# Fitting an antibody Fv to a Sphingopyxis DUF1971 protein

The target, a DUF1971 domain-containing protein from Sphingopyxis: MRGARLPDDCAAYRRLGPFTTATLPPGLLRAHALKPGCCGLATIAAGHIGIVWEDAPDRSIRLGAGDNIVIAPERRHHIAVDGEFTLEIGLNRQSESAVVESAAAKA

The starting antibody Fv: VH: EVQLVESGGGLVQPGGSLRLSCAASGFTFSSYYMTWVRQAPGKGLEWVSYIQPSGRYTYYADSVKGRFTISRDNSKNTLYLQMNSLRAEDTAVYYCARIVVTPKKWASDVWGQGTLVTVSS VL: DIQMTQSPSSLSASVGDRVTITCQASQDIDRSLNWYQQKPGKAPKLLIYDASSLETGVPSRFSGSGSGTDFTFTISSLQPEDIATYYCQQVWFNDLTFGQGTKVEIK

Predicted structure:
Amino acid sequence: MRGARLPDDCAAYRRLGPFTTATLPPGLLRAHALKPGCCGLATIAAGHIGIVWEDAPDRSIRLGAGDNIVIAPERRHHIAVDGEFTLEIGLNRQSESAVVESAAAKA
Amino acid sequence: EVQLVESGGGLVQPGGSLRLSCAASGFTFSSYYMTWVRQAPGKGLEWVSYIQPSGRYTYYADSVKGRFTISRDNSKNTLYLQMNSLRAEDTAVYYCARIVVTPKKWASDVWGQGTLVTVSS
Amino acid sequence: DIQMTQSPSSLSASVGDRVTITCQASQDIDRSLNWYQQKPGKAPKLLIYDASSLETGVPSRFSGSGSGTDFTFTISSLQPEDIATYYCQQVWFNDLTFGQGTKVEIK
């Protein structure tokens, strides 16, 4: 399931990217997490990436052009790369302490 | 034994060029990211450049961008740094190092002993 | 560009003392921080990666902690062979920046 939406109480505060295979920061290839109260909206404009959840690595998700995913606060993950891509990440701040899992991870 | 050995340092005039080499042995060179790090006399470490295993993607510090080119020859297990338009502030010991890359580690675990580049009139 | 600031620039301590060095990143780097030791006339040696993970063969008196922007490196009981300059390095961004270094000496 794709096309996840941010909670109504989330507001965008920063845009990262667009990133390509050539420009992706090394930190995104390593296990990391968003701060409490911060969720991410990853949007794939071209190509493919994988999202690997450190708490469930066998449930990794492959995303292609036109897909997006919501990354919940504090959930450790990394990006897996196996080709060319274009990725944009929107950082969003929740007004309340609510964890929102992506529709792709839940559905 | 995993080893990295730098060579090609020396004395060069400002505006000149120099090519450094780093010979690798004891590991599968083509599987590792590689980096150059320099240290001016009496100063700290300064990252210069790194290169992906295939050699296709390269990255540079702003201080050397446009003047230095990192490259590798995986068939010869050798890393290179072509340095052009050299300046006095490029005077340093140049180290090569390999970078271990996994989801939990991005770190230079093996270093060469360095080669000295002196840029002086 | 990311800035990495170490404190102090130098310190003197007695054998057996606890030594603490801090490293501050100008931007959030998660745990993407390494610590290196460099003895005079020698190449740097990796001690700690991923902020707190001890490299194989490194004595357990060395430790690291922190995430985000503030990191700490500790030598629990300083030994004579620990005289060196210590560097942090961020590896979140593509410009793999080092701190300025901290010189540790014996009183």

The site is mostly loop, running from target Thr21 to Lys35 through a short helix at Pro26 to Leu29, with Arg76, His78 and Glu84 alongside. The heavy chain meets Thr21, Ala22, Pro26, Ala31, His78 and Glu84. The light chain lies along the helix and reaches the basic residues Arg30, Lys35 and Arg76. Each chain is numbered sequentially, without an antibody numbering scheme.

All structures here are models, and every binding effect is predicted rather than measured. Each candidate is made from, and compared with, the parent sequence, meaning the best design so far.

## 1. Heavy Tyr59 to Phe, light Asp28 to Ser, light Asp30 to Leu

Per the model, these mutations probably impair recognition severely, and the parent sequence stays. No reliable pose emerges. Heavy Tyr59 loses the hydroxyl suited to bonding with the target Ala22 backbone, while light Asp28 and Asp30 lose the charges that pair with target Lys35 and Arg76. Any of these could contribute.

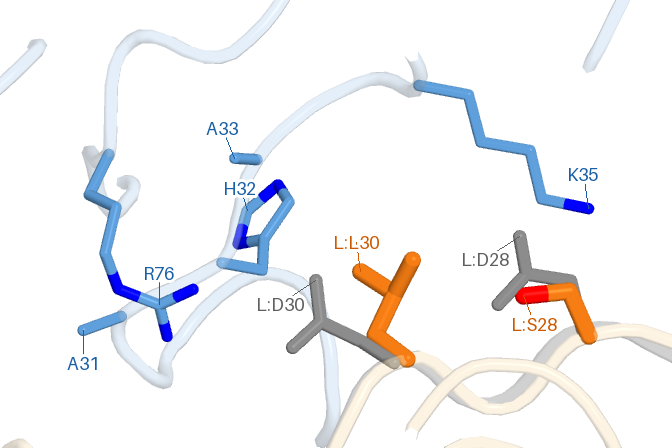
Light Asp30 to Leu and Asp28 to Ser, laid onto the parent's pose, with old side chains gray, new ones orange, and target residues including His32, Lys35 and Arg76 blue. The close-ups each come from a single predicted structure, whose polar contacts are dashed; the description keeps to bonds found in a majority of the models.

## 2. Heavy Arg56 to His, light Trp92 to Thr

Once these mutations are made, the binder is predicted to grip far more loosely, so they are dropped. The complex cannot be modelled reliably. Histidine is a short, mostly neutral substitute in heavy Arg56's salt bridge to target Glu84. Threonine probably cannot cover target Gly27, Leu28 and His32 as light Trp92 does.

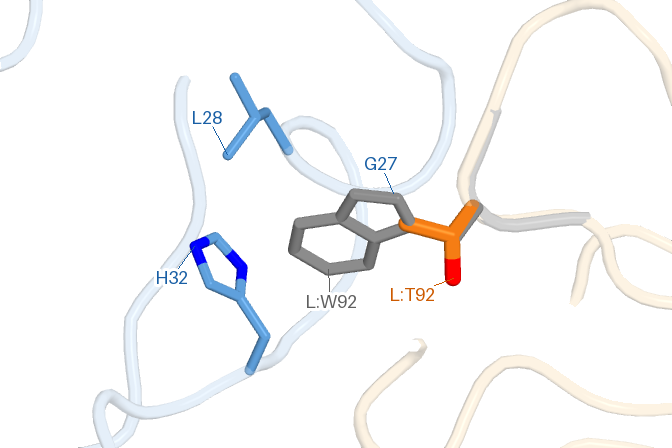
Light Trp92 to Thr, laid onto the parent's pose beside target Gly27, Leu28 and His32.

## 3. Light Asn94 to His

The predicted outcome is a gain, and this candidate becomes the parent sequence. Asparagine in this CDR-L3 position hydrogen-bonds to the target Thr23 backbone, whereas histidine bonds to the Leu24 backbone. Both pack on Pro26, but the ring may fit better. The gain comes although light Asp28 stops packing on target Lys35.

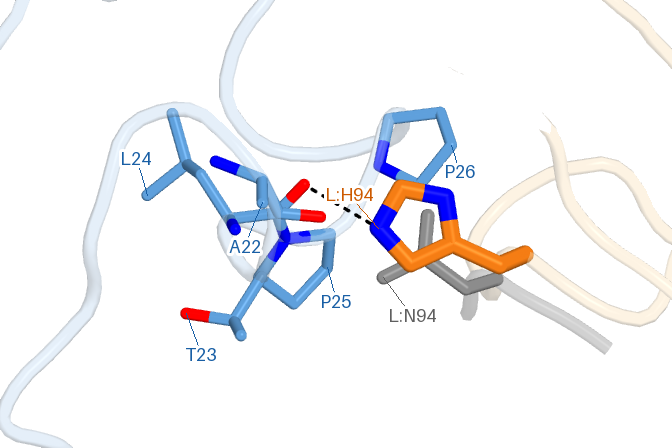
Light Asn94 to His beside target Thr23, Leu24 and Pro26.

## 4. Heavy Tyr57 to Lys

The computed effect is unfavorable for binding, and tyrosine stays. In CDR-H2 it packs on target Thr21 and Ala22 and hydrogen-bonds to Glu84. Lysine keeps only the Ala22 contact and, despite its positive charge, forms no salt bridge with Glu84.

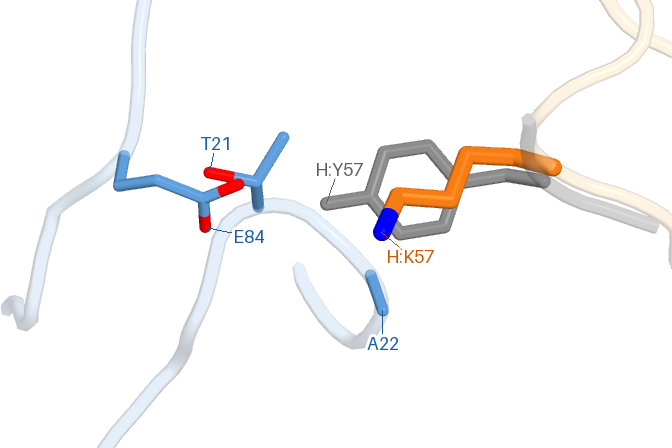
Heavy Tyr57 to Lys beside target Thr21, Ala22 and Glu84.

## 5. Heavy Tyr57 to Ala

With this mutation, the parent sequence is expected to remain much the better binder. The model finds no dependable placement. Alanine removes both ring and hydroxyl, and the larger loss suggests that even lysine's aliphatic stem supplies useful packing.

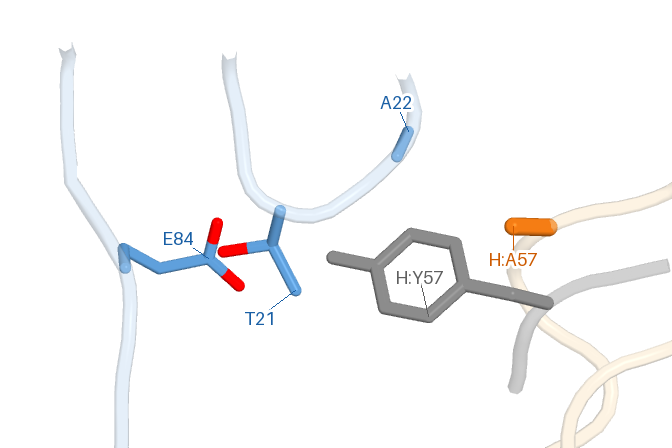
Heavy Tyr57 to Ala near target Thr21, Ala22 and Glu84.

## 6. Heavy Tyr57 to Lys, light Asp30 to Phe

This variant looks like a far worse binder in the model, lacks a credible pose and is discarded. Heavy Lys57 alone costs less, which implicates light Phe30, at least in this combination. Asp30 packs on target His32, bonds to the Ala33 backbone and pairs with Arg76. Phenylalanine cannot supply that polar chemistry.

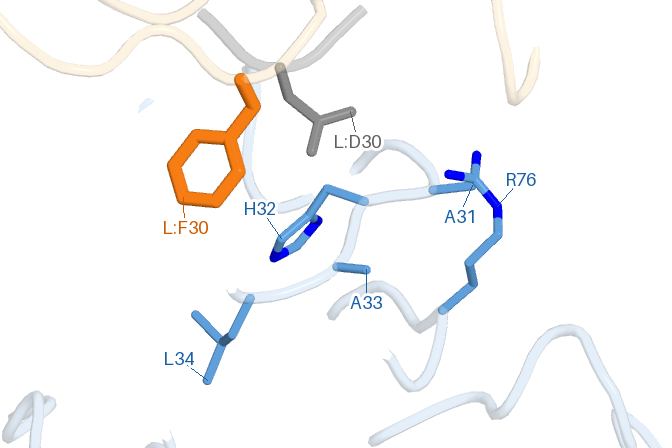
Light Asp30 to Phe near target His32, Ala33 and Arg76.

## 7. Heavy Trp106 to Phe, light Asp28 to Glu

Per the model, the pair probably enhances recognition, and both mutations are carried forward. Heavy Phe106 packs on target Pro26 and Arg30 just as tryptophan does. Light Glu28 keeps the salt bridge to target Lys35 and, longer by a methylene, also packs against it. That reach may help, but neither mutation is tested alone.

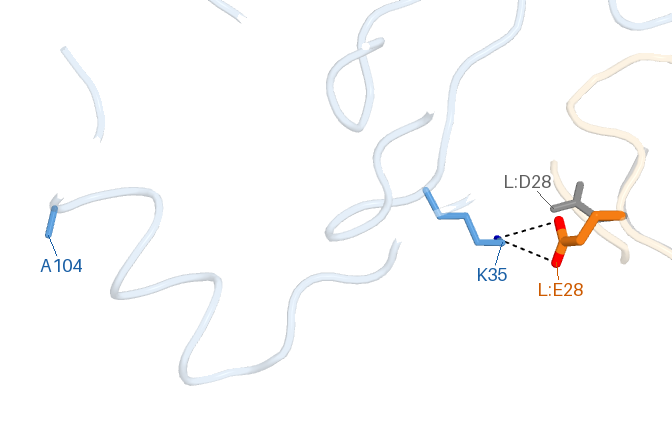
Light Asp28 to Glu with target Lys35 and Ala104.

## 8. Heavy Tyr57 to Ser

Once serine is in place, the predicted grip is far looser, and the mutation is rejected. Serine only grazes target Thr21 and Ala22 and makes no bond to Glu84, so a hydroxyl seems insufficient without the ring's bulk and reach. Elsewhere, light Asp50 gains a salt bridge to target Arg30, and light Val91 loses its backbone bond to that residue.

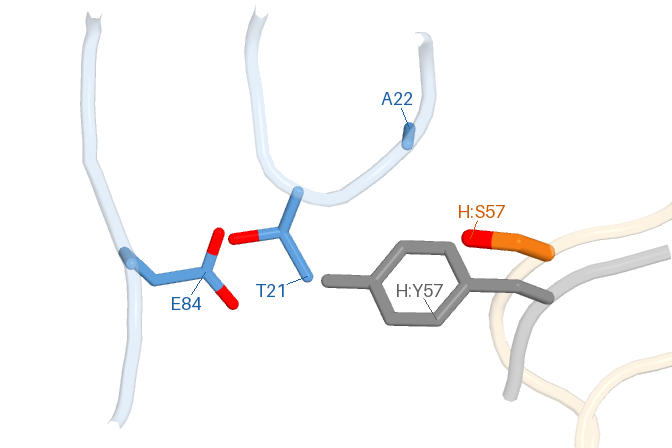
Heavy Tyr57 to Ser near target Thr21, Ala22 and Glu84.

## 9. Heavy Arg56 to Lys, light Ser32 to Gly

The predicted outcome is a loss, leaving the parent sequence unchanged. Heavy Lys56 preserves the salt bridge to target Glu84, but light Gly32 gives up serine's hydrogen bond to target Arg30. Light Val91 also releases Arg30, and light Asp30 loses its salt bridge to target Arg76. These losses may outweigh a new pairing of light Asp50 with Arg30.

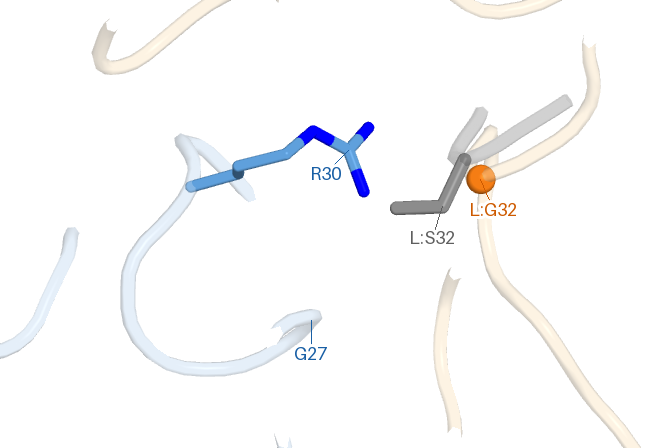
Light Ser32 to Gly beside target Gly27 and Arg30.

## 10. Light Ser32 to Glu, Trp92 to Thr and Phe93 to Ile

The computed effect is strongly unfavorable, with no trustworthy pose, and none is kept. Light Phe93 only brushes target Pro26, and Glu32 could in principle pair with target Arg30. Thr92 again strips the aromatic cover from the target helix, making it a plausible but unproven cause.

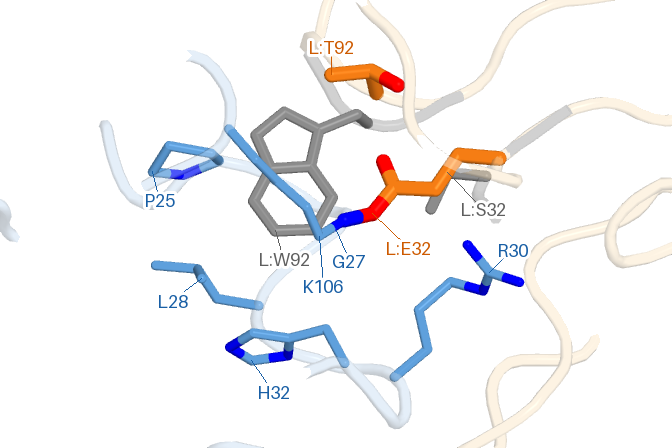
Light Trp92 to Thr and Ser32 to Glu near target Gly27, Leu28, Arg30 and His32.

## 11. Heavy Pro103 to Tyr, heavy Phe106 to Trp, light Asp30 to Arg

If these mutations go ahead, the parent sequence is predicted to bind far better, so it stands. The candidate has no settled pose. Light Arg30 would bring a positive charge toward target Arg76. Heavy Tyr103 replaces a rigid proline that packs on target His78 and bonds through its backbone to Ala31. Heavy Trp106, tolerated earlier, is less suspect.

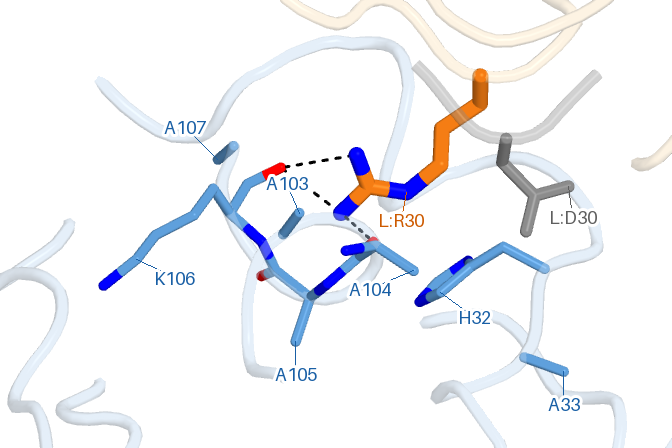
Light Asp30 to Arg with target His32, Ala33 and Ala103 to Ala107.

## 12. Heavy Tyr59 to Met, heavy Pro103 to Asp, light Phe93 to Val

The variant looks like a much worse binder in the model and is set aside. Heavy Met59 loses the bond to the target Ala22 backbone and scarcely touches that loop. Heavy Asp103 keeps proline's contacts but sits near the like charge of target Glu54. Light Val93 remains peripheral. The lost bond and the repulsion may both matter.

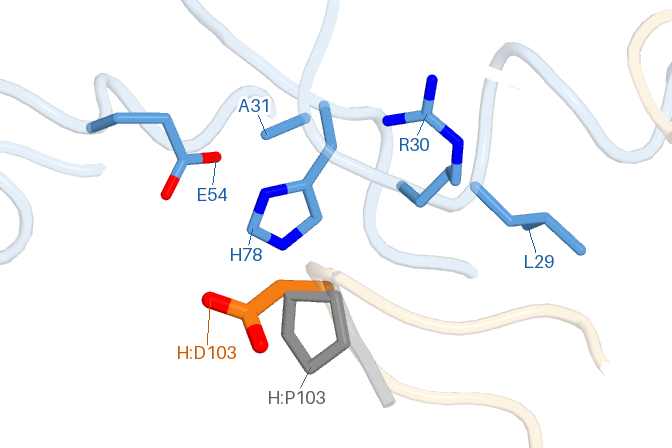
Heavy Pro103 to Asp near target Ala31, Glu54 and His78.

## 13. Heavy Lys104 to Arg, light Trp92 to Phe, light Asp95 to Ser

Per the model, these mutations probably enhance recognition, and all enter the parent sequence. Heavy Arg104 packs on target Ala31, where lysine only skims Arg30. Light Phe92 keeps the Gly27 backbone bond and the packing on Gly27 and Leu28, trading His32 for Pro25. Light position 95 makes no lasting contact either way. Target Arg30 now bonds to the heavy Thr102 backbone instead of light Ser32 and Val91. The credit cannot be divided.

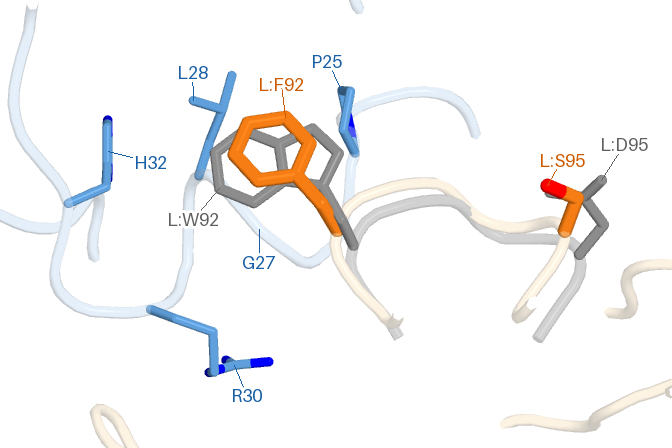
Light Trp92 to Phe and Asp95 to Ser, with target Pro25, Gly27, Leu28, Arg30 and His32.

## 14. Heavy Tyr57 to Ile, Tyr59 to Ser and Thr102 to Val

Once these are made, the binder is expected to grip far more loosely, and they are abandoned. No convincing complex forms. Removing both tyrosines probably undoes the hold on target Thr21, Ala22 and Glu84. Heavy Thr102 bonds to target Arg30 through its backbone, which valine could in principle also do.

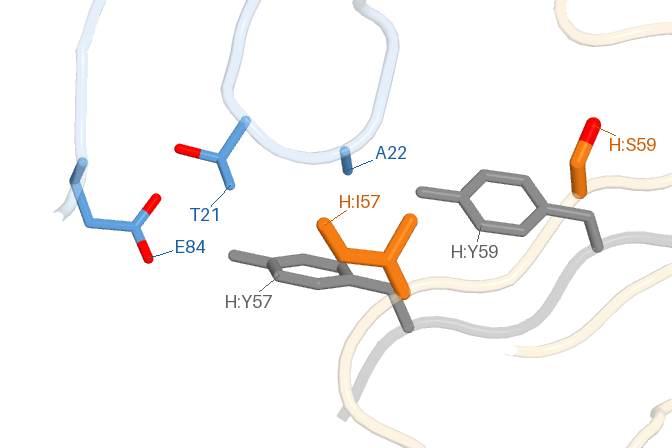
Heavy Tyr57 to Ile and Tyr59 to Ser near target Thr21, Ala22 and Glu84.

## 15. Light Phe93 to Asn

The predicted outcome is a loss, so phenylalanine stays. Neither residue does more than graze the target around Pro26. Target Arg30 switches from heavy Thr102 back to light Ser32 and Val91, and light His94 gains packing on target Thr23. These contacts do not clearly explain the loss, though the ring may help shape CDR-L3.

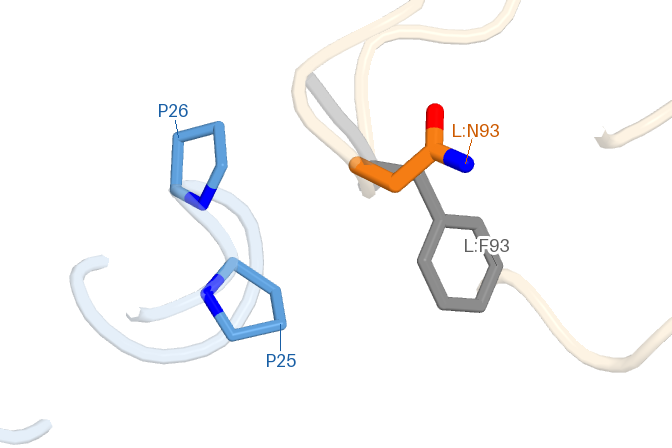
Light Phe93 to Asn beside target Pro25 and Pro26.

## 16. Light His94 to Asn

The computed effect of this reversal is strongly unfavorable, and histidine is retained. In the parent sequence it now bonds to the backbones of target Thr23 and Leu24. Asparagine keeps Thr23 and the Pro26 packing but misses Leu24, and target Arg30 again shifts to the light chain. Together with candidate 3, this suggests that reaching Leu24 matters.

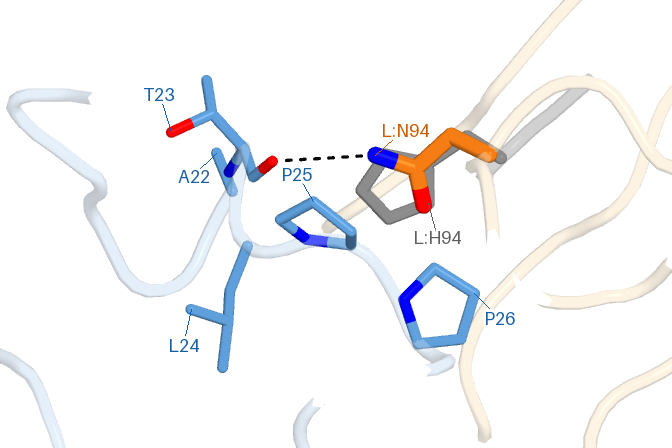
Light His94 to Asn beside target Thr23, Leu24 and Pro26.

## 17. Heavy Tyr59 to Glu

With this mutation, the parent sequence is predicted to be by far the better binder, and it stays. The model cannot place the candidate with any certainty. Glutamate lacks tyrosine's ring for packing on target Ala22 and, when charged, cannot donate a hydrogen bond to a backbone carbonyl.

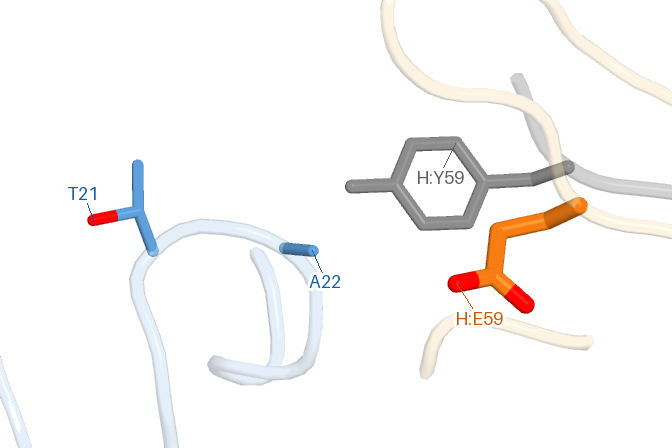
Heavy Tyr59 to Glu near target Thr21 and Ala22.

## What this target wants from a binder

The best design is candidate 13: VH: EVQLVESGGGLVQPGGSLRLSCAASGFTFSSYYMTWVRQAPGKGLEWVSYIQPSGRYTYYADSVKGRFTISRDNSKNTLYLQMNSLRAEDTAVYYCARIVVTPRKFASDVWGQGTLVTVSS VL: DIQMTQSPSSLSASVGDRVTITCQASQEIDRSLNWYQQKPGKAPKLLIYDASSLETGVPSRFSGSGSGTDFTFTISSLQPEDIATYYCQQVFFHSLTFGQGTKVEIK

It carries heavy Arg104 and Phe106 with light Glu28, Phe92, His94 and Ser95. It is predicted to bind far better than the starting Fv, through a confidently modelled interface.

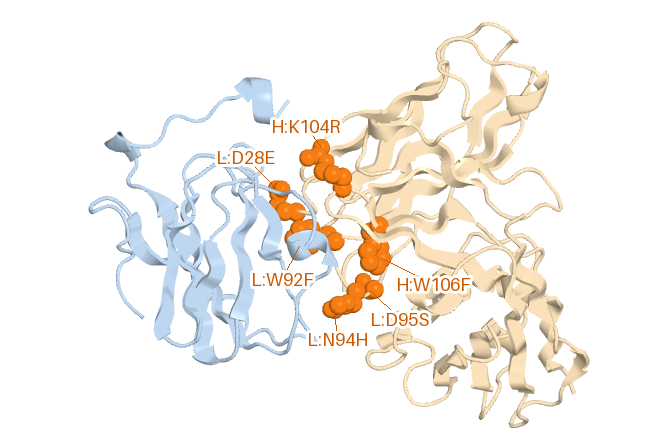
The final complex, with the target pale blue, the binder pale orange and side chains that differ from the start as orange spheres.

The predictions most clearly favor tyrosine at heavy 57 and 59, combining packing and hydrogen bonding around target Ala22, and histidine at light 94, reaching the Thr23 and Leu24 backbone. Phenylalanine is preferred to asparagine at light 93 despite little direct contact.

Evidence from combined mutations favors aromatic rings at light 92 and heavy 106 against the target helix, and heavy Pro103 and Arg104 beside target Ala31. It also favors complementary charges: a basic residue at heavy 56 for target Glu84, and acids at light 28 and 30 for target Lys35 and Arg76.

The models argue against replacing either tyrosine, especially with small side chains, or returning light 94 to asparagine. More tentatively, they advise avoiding threonine at light 92, hydrophobic or positive residues at light 30, and an acid at heavy 103 near target Glu54.